Reading a nanobody interface with an ABM domain, mutant by mutant

The target is an ABM domain-containing protein from Hyphomicrobiales: MQSKVIELVSFSLKPSADPGAFLSDNAAVEAFCRGQEGFVSRRLSRDDNGGWVDCVEWESMEAAQAAAKAIGKAEGVGPWLAAIDMDGLAMRHLTVQAAL

The binder is a nanobody, starting from this sequence: QVQLQESGGGLVQPGGSLRLSCAASGDKIHIWAWGWYRQAPGHQRELVAVKILGAIPIYTESVKGRFTISRDNARKMVYLQMNSLKPEDTAVYYCNADILAEVGGDDEFYDYWGQGTQVTVSS

The site spans the target's helical residues Q65, A68, K69, L81, A82 and M86, its loop residues K14, G72, K73 and L89, and its strand residues M91 and H93. Numbering runs sequentially along each chain, without an antibody scheme.

All structures and effects here come from computation, not experiment. Each mutant is built on the running best, initially the starting nanobody, and its mutations carry forward only where stated.

1. Q: Where does the CDR3 mutant D107N/F109W stand relative to the starting design? A: Ahead in predicted binding, so both mutations are kept. N107 trades a salt bridge with target K14 for a hydrogen bond and adds another to the target's L81 backbone. W109 covers target G72 and L81 as phenylalanine did, while binder N96 gains a hydrogen bond to target K69. Neither mutation can be credited alone.

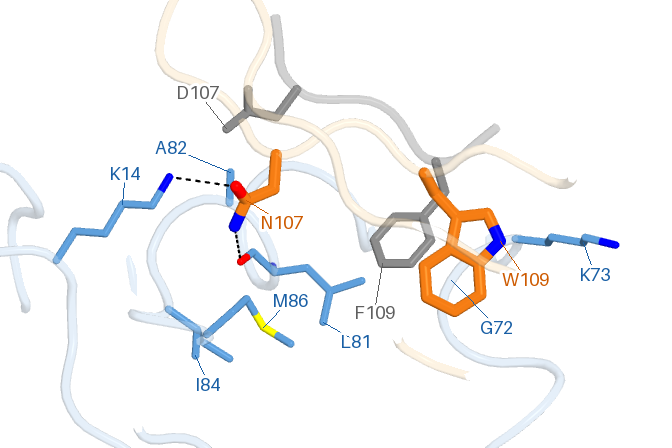
D107N and F109W near target K14, G72, L81 and A82, with old side chains gray, new ones orange and target residues blue. Dashes in these pictures mark polar contacts in a single prediction; the discussion ignores those that don't recur across predictions.

2. Q: How do L53W and W109Y affect the favourability of binding? A: It is predicted to fall. In CDR2, W53 keeps target L89 but exchanges M91 for M86. Y109 shifts from target L81 toward K73, and binder N107 loses its bond to that leucine's backbone. Weaker engagement of L81 may be the cost.

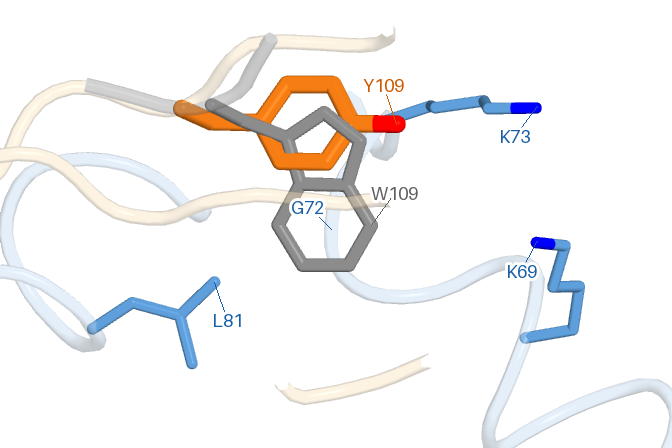
W109Y beside target G72, K73 and L81.

3. Q: Is the CDR3 combination N96R/D98Y/D106T favourable or unfavourable? A: Strongly unfavourable in the prediction, with no reliable bound pose. Previously, binder N96 and D98 held target K69 by a hydrogen bond and a salt bridge, while D106 touched target A82. Removing an acid and adding a positive charge near the lysine plausibly disrupts binding.

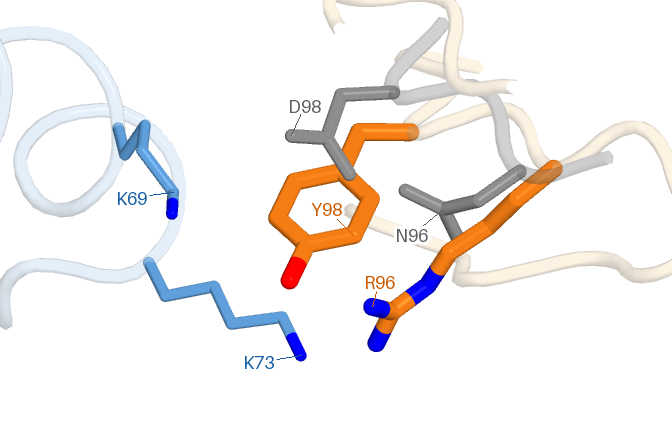
D98Y and N96R with target K69 and K73.

4. Q: How does A33L/L53Y stack up against the running best? A: Behind it, as modelled. In CDR1, L33 presses against target K69, which alanine only grazed, but binder I52 loses target A68 and K69, suggesting crowding. Y53 gives up target M91 and hydrogen-bonds to the target's M86 backbone.

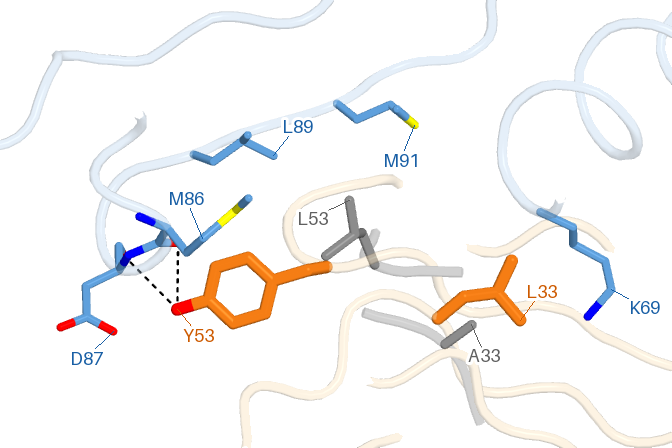
L53Y and A33L near target K69, M86, L89 and M91.

5. Q: Where does I52M/L53I/D106N stand? A: Behind in predicted binding. M52 adds target Q65 to its contacts, but I53 loses target L89 and N106 only brushes target A82 and K14. The extra reach of methionine seems not to repay the packing lost.

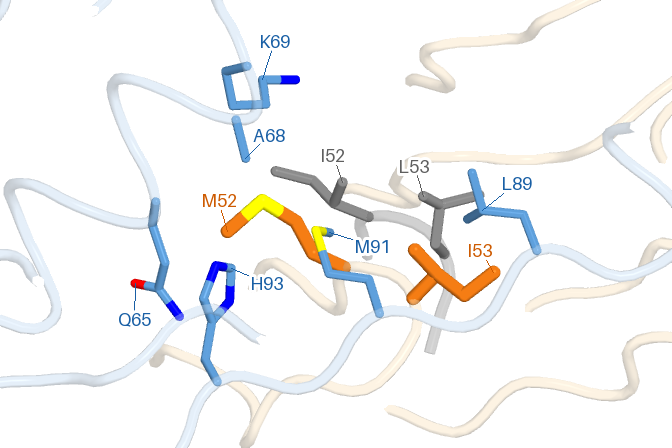
I52M and L53I near target Q65, A68, K69, L89 and M91.

6. Q: What do L53Q, N107R and D111N do to the favourability of binding? A: The computed favourability drops. R107 replaces hydrogen bonds with a positive charge beside target K14, and N111 gives up the salt bridge to target K73. Both look electrostatically costly. Q53 bonds to the target's L89 backbone but leaves M91.

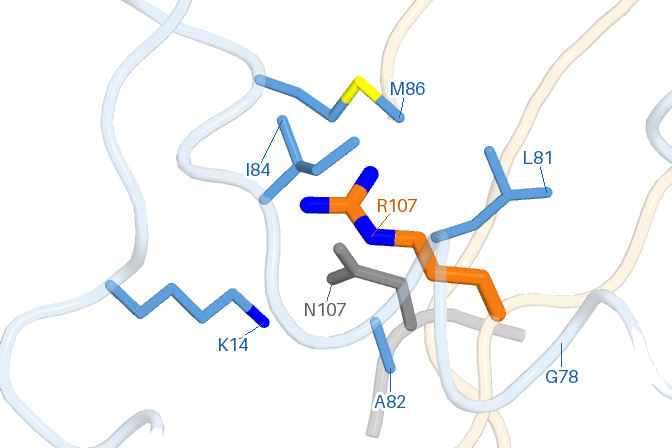
N107R beside target K14, L81 and A82.

7. Q: Does A33S/D98P favour binding? A: It is predicted to be highly unfavourable, and no dependable pose emerges. Binder A33 scarcely met target K69, whereas D98 formed a salt bridge with it. Proline removes that charge and constrains the CDR3 backbone, making it the likelier cause.

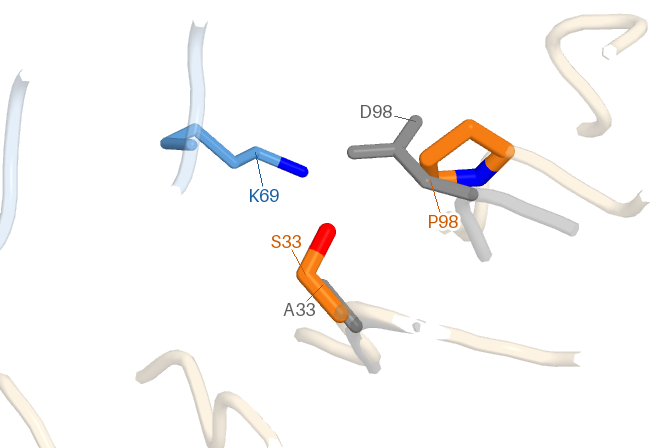
D98P and A33S near target K69, with the mutant laid onto the earlier design's pose.

8. Q: How does the CDR3 mutant L100F/D106K compare with the running best? A: Roughly level in the model. F100 extends from target M86 to L81 and A82, while K106 leaves A82. Binder N96 and N107 lose hydrogen bonds, perhaps offsetting the wider hydrophobic contact.

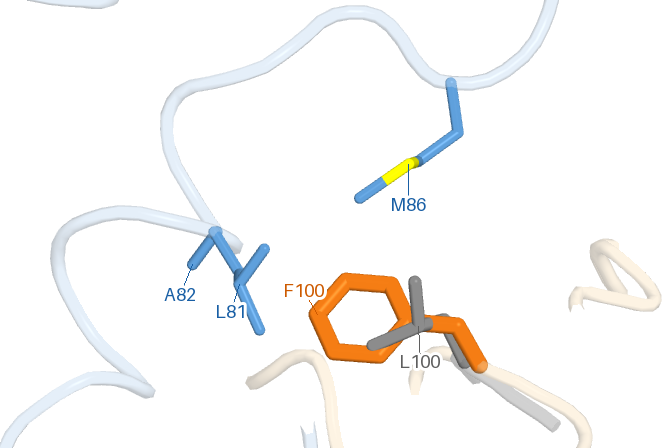
L100F against target L81, A82 and M86.

9. Q: Where does L100F alone stand? A: About level in predicted binding. The ring adds target L81 to the existing M86 contact, but binder N107 again loses its bond to the L81 backbone. Gain and loss appear to cancel.

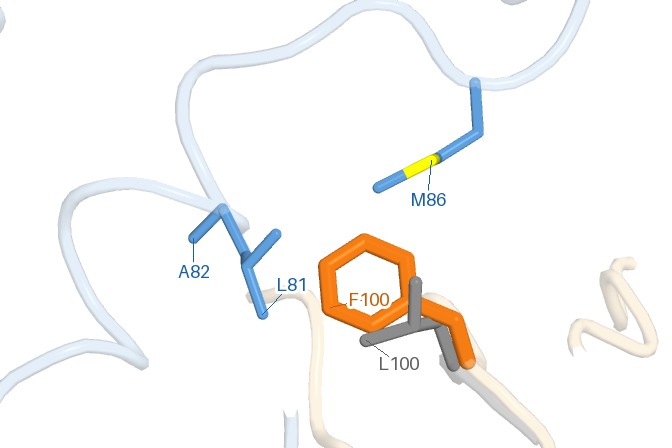
L100F with target L81, A82 and M86.

10. Q: How is binding affected by I99V, D106K and N107D? A: It is expected to become less favourable. D107 restores the salt bridge to target K14 but cannot donate asparagine's hydrogen bond to the target's L81 backbone. K106 loses target A82, and binder position 99 makes no lasting contact either way. Charge pairing with K14 apparently does not compensate.

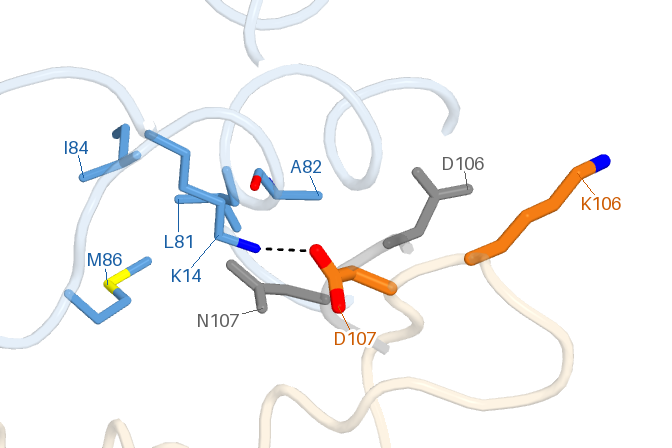
N107D and D106K near target K14, L81 and A82.

11. Q: Is I58T/W109F favourable or unfavourable? A: Unfavourable, by prediction. In CDR2, T58 replaces packing against target Q65 with a hydrogen bond. The smaller F109 keeps target G72 but loses L81. Either loss of nonpolar contact could be responsible.

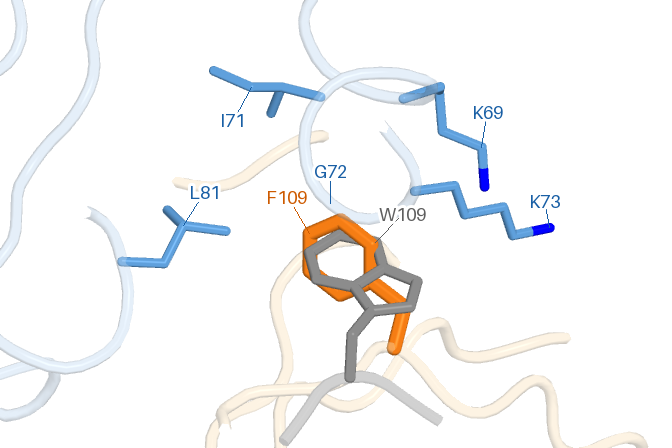
W109F beside target G72, K73 and L81.

12. Q: How does W109S/D111Y stack up? A: Behind the running best, as computed. Serine appears too short to reach target G72 and L81, and Y111 only skims target K73, which aspartate had paired with. Binder D98 picks up that salt bridge, but binder H30 loses its hold on target D87.

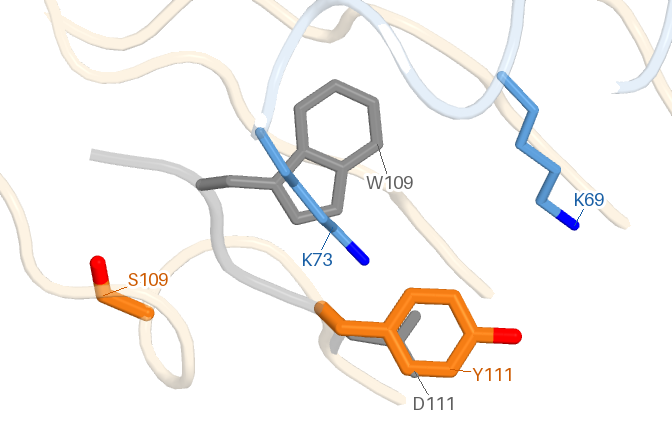
W109S and D111Y near target K69 and K73, with the old binder laid onto the new pose.

13. Q: Where does L53W/L100F/W109Y stand? A: Ahead in predicted binding, and all three mutations are kept. W53 leaves target M91 but packs against L89 and hydrogen-bonds to its backbone. Y109 moves from target L81 toward K73, while F100 covers L81 as well as M86. L53W/W109Y fell behind and L100F alone was neutral, so the gain depends on the combination. Possibly F100 fills in where Y109 withdraws.

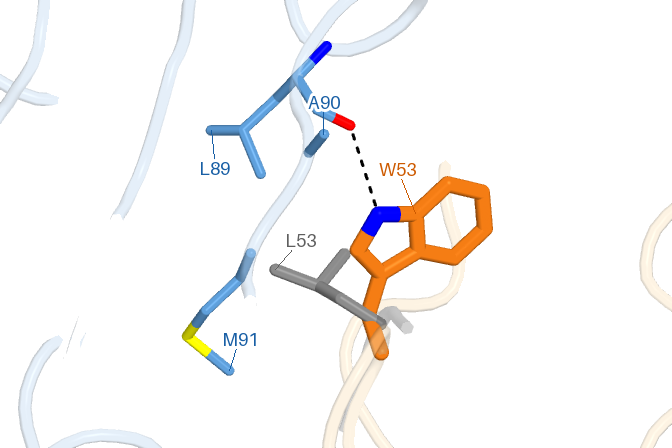
L53W beside target L89, A90 and M91.

14. Q: How does D106K alone affect the favourability of binding? A: It is predicted to rise, and the mutation joins the running best. Lysine rests on target A82 just as aspartate did, so the contacts do not explain the gain. K106 made no such contact in mutants 8 and 10, suggesting that its value depends on the surrounding loop.

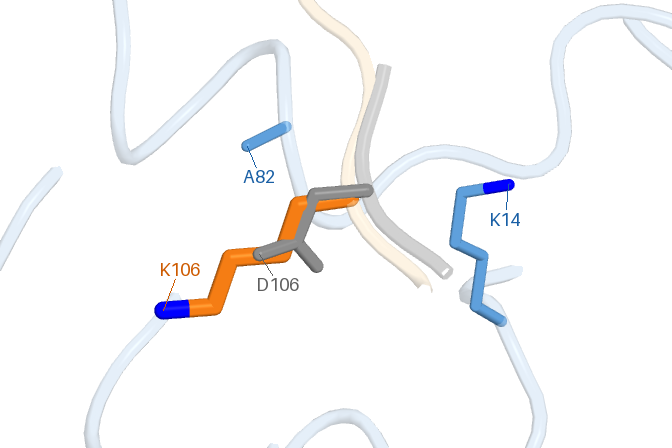
D106K near target K14 and A82.

15. Q: Does I58N/D98E help or hinder binding? A: It hinders it greatly in the prediction. E98 keeps the negative charge and touches target K69, yet the salt bridge disappears, suggesting that side-chain length matters. N58 nearly loses target Q65, and binder N107 loses hydrogen bonds to target K14 and A82. The two mutations' shares cannot be separated.

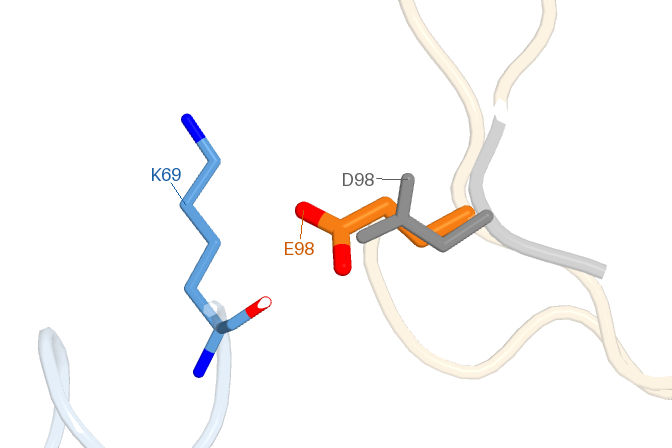
D98E beside target K69.

16. Q: How does I31V/D111E compare with the running best? A: Ahead of it in the model, so both are kept. Binder D111 no longer has a stable contact in the running best, and the longer glutamate regains the salt bridge to target K73. That is the likelier source of the gain, although CDR1 also changes: position 31 stays out of steady contact, but binder A33 now packs on target K69.

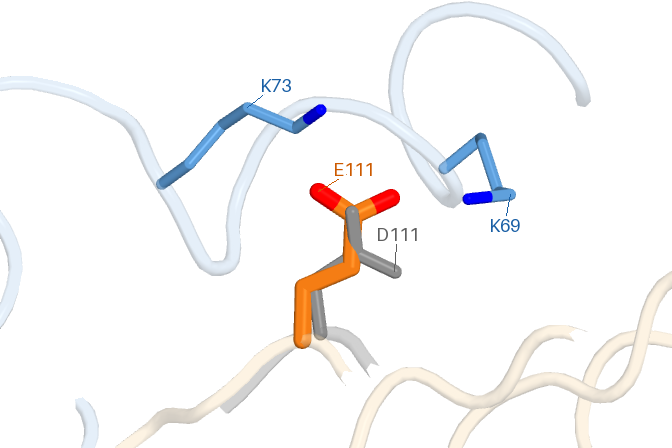
D111E near target K69 and K73.

Mutant 16 is the best design overall, with a confidently modelled interface and predicted binding far ahead of the start. It carries I31V, L53W, L100F, D106K, D107N, F109Y and D111E: QVQLQESGGGLVQPGGSLRLSCAASGDKIHVWAWGWYRQAPGHQRELVAVKIWGAIPIYTESVKGRFTISRDNARKMVYLQMNSLKPEDTAVYYCNADIFAEVGGKNEYYEYWGQGTQVTVSS

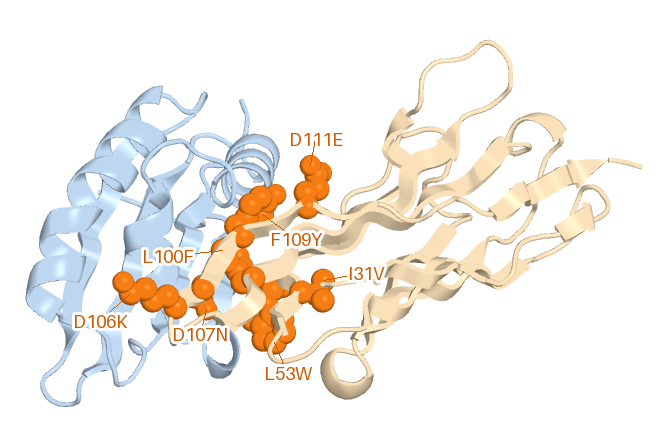
The final complex, with the target pale blue, the binder pale orange and side chains that differ from the start as orange spheres.

What does this target want from a binder? The predictions favour acids of suitable length facing its lysines: aspartate at binder 98 for K69 and glutamate at 111 for K73, with binder E102 also pairing with K14. At binder 107 they favour asparagine, which bonds to both target K14 and the backbone around L81.

They also favour aromatic cover over the target's nonpolar surface. Binder W32 lies on M86, L89 and M91, and binder W53, F100 and Y109 work as a set over L89, M86, L81 and G72. Binder I52 and I58 pack along the target's Q65–K69 helix, and K106 helps in this setting.

The clearest thing to avoid is replacing binder D98: every mutant that does so suffers a large predicted loss, though each also carries other changes. Mutants with a charge at 107, serine at 109, leucine at 33 or a polar residue at 58 also fall behind in the predictions, with the same caveat.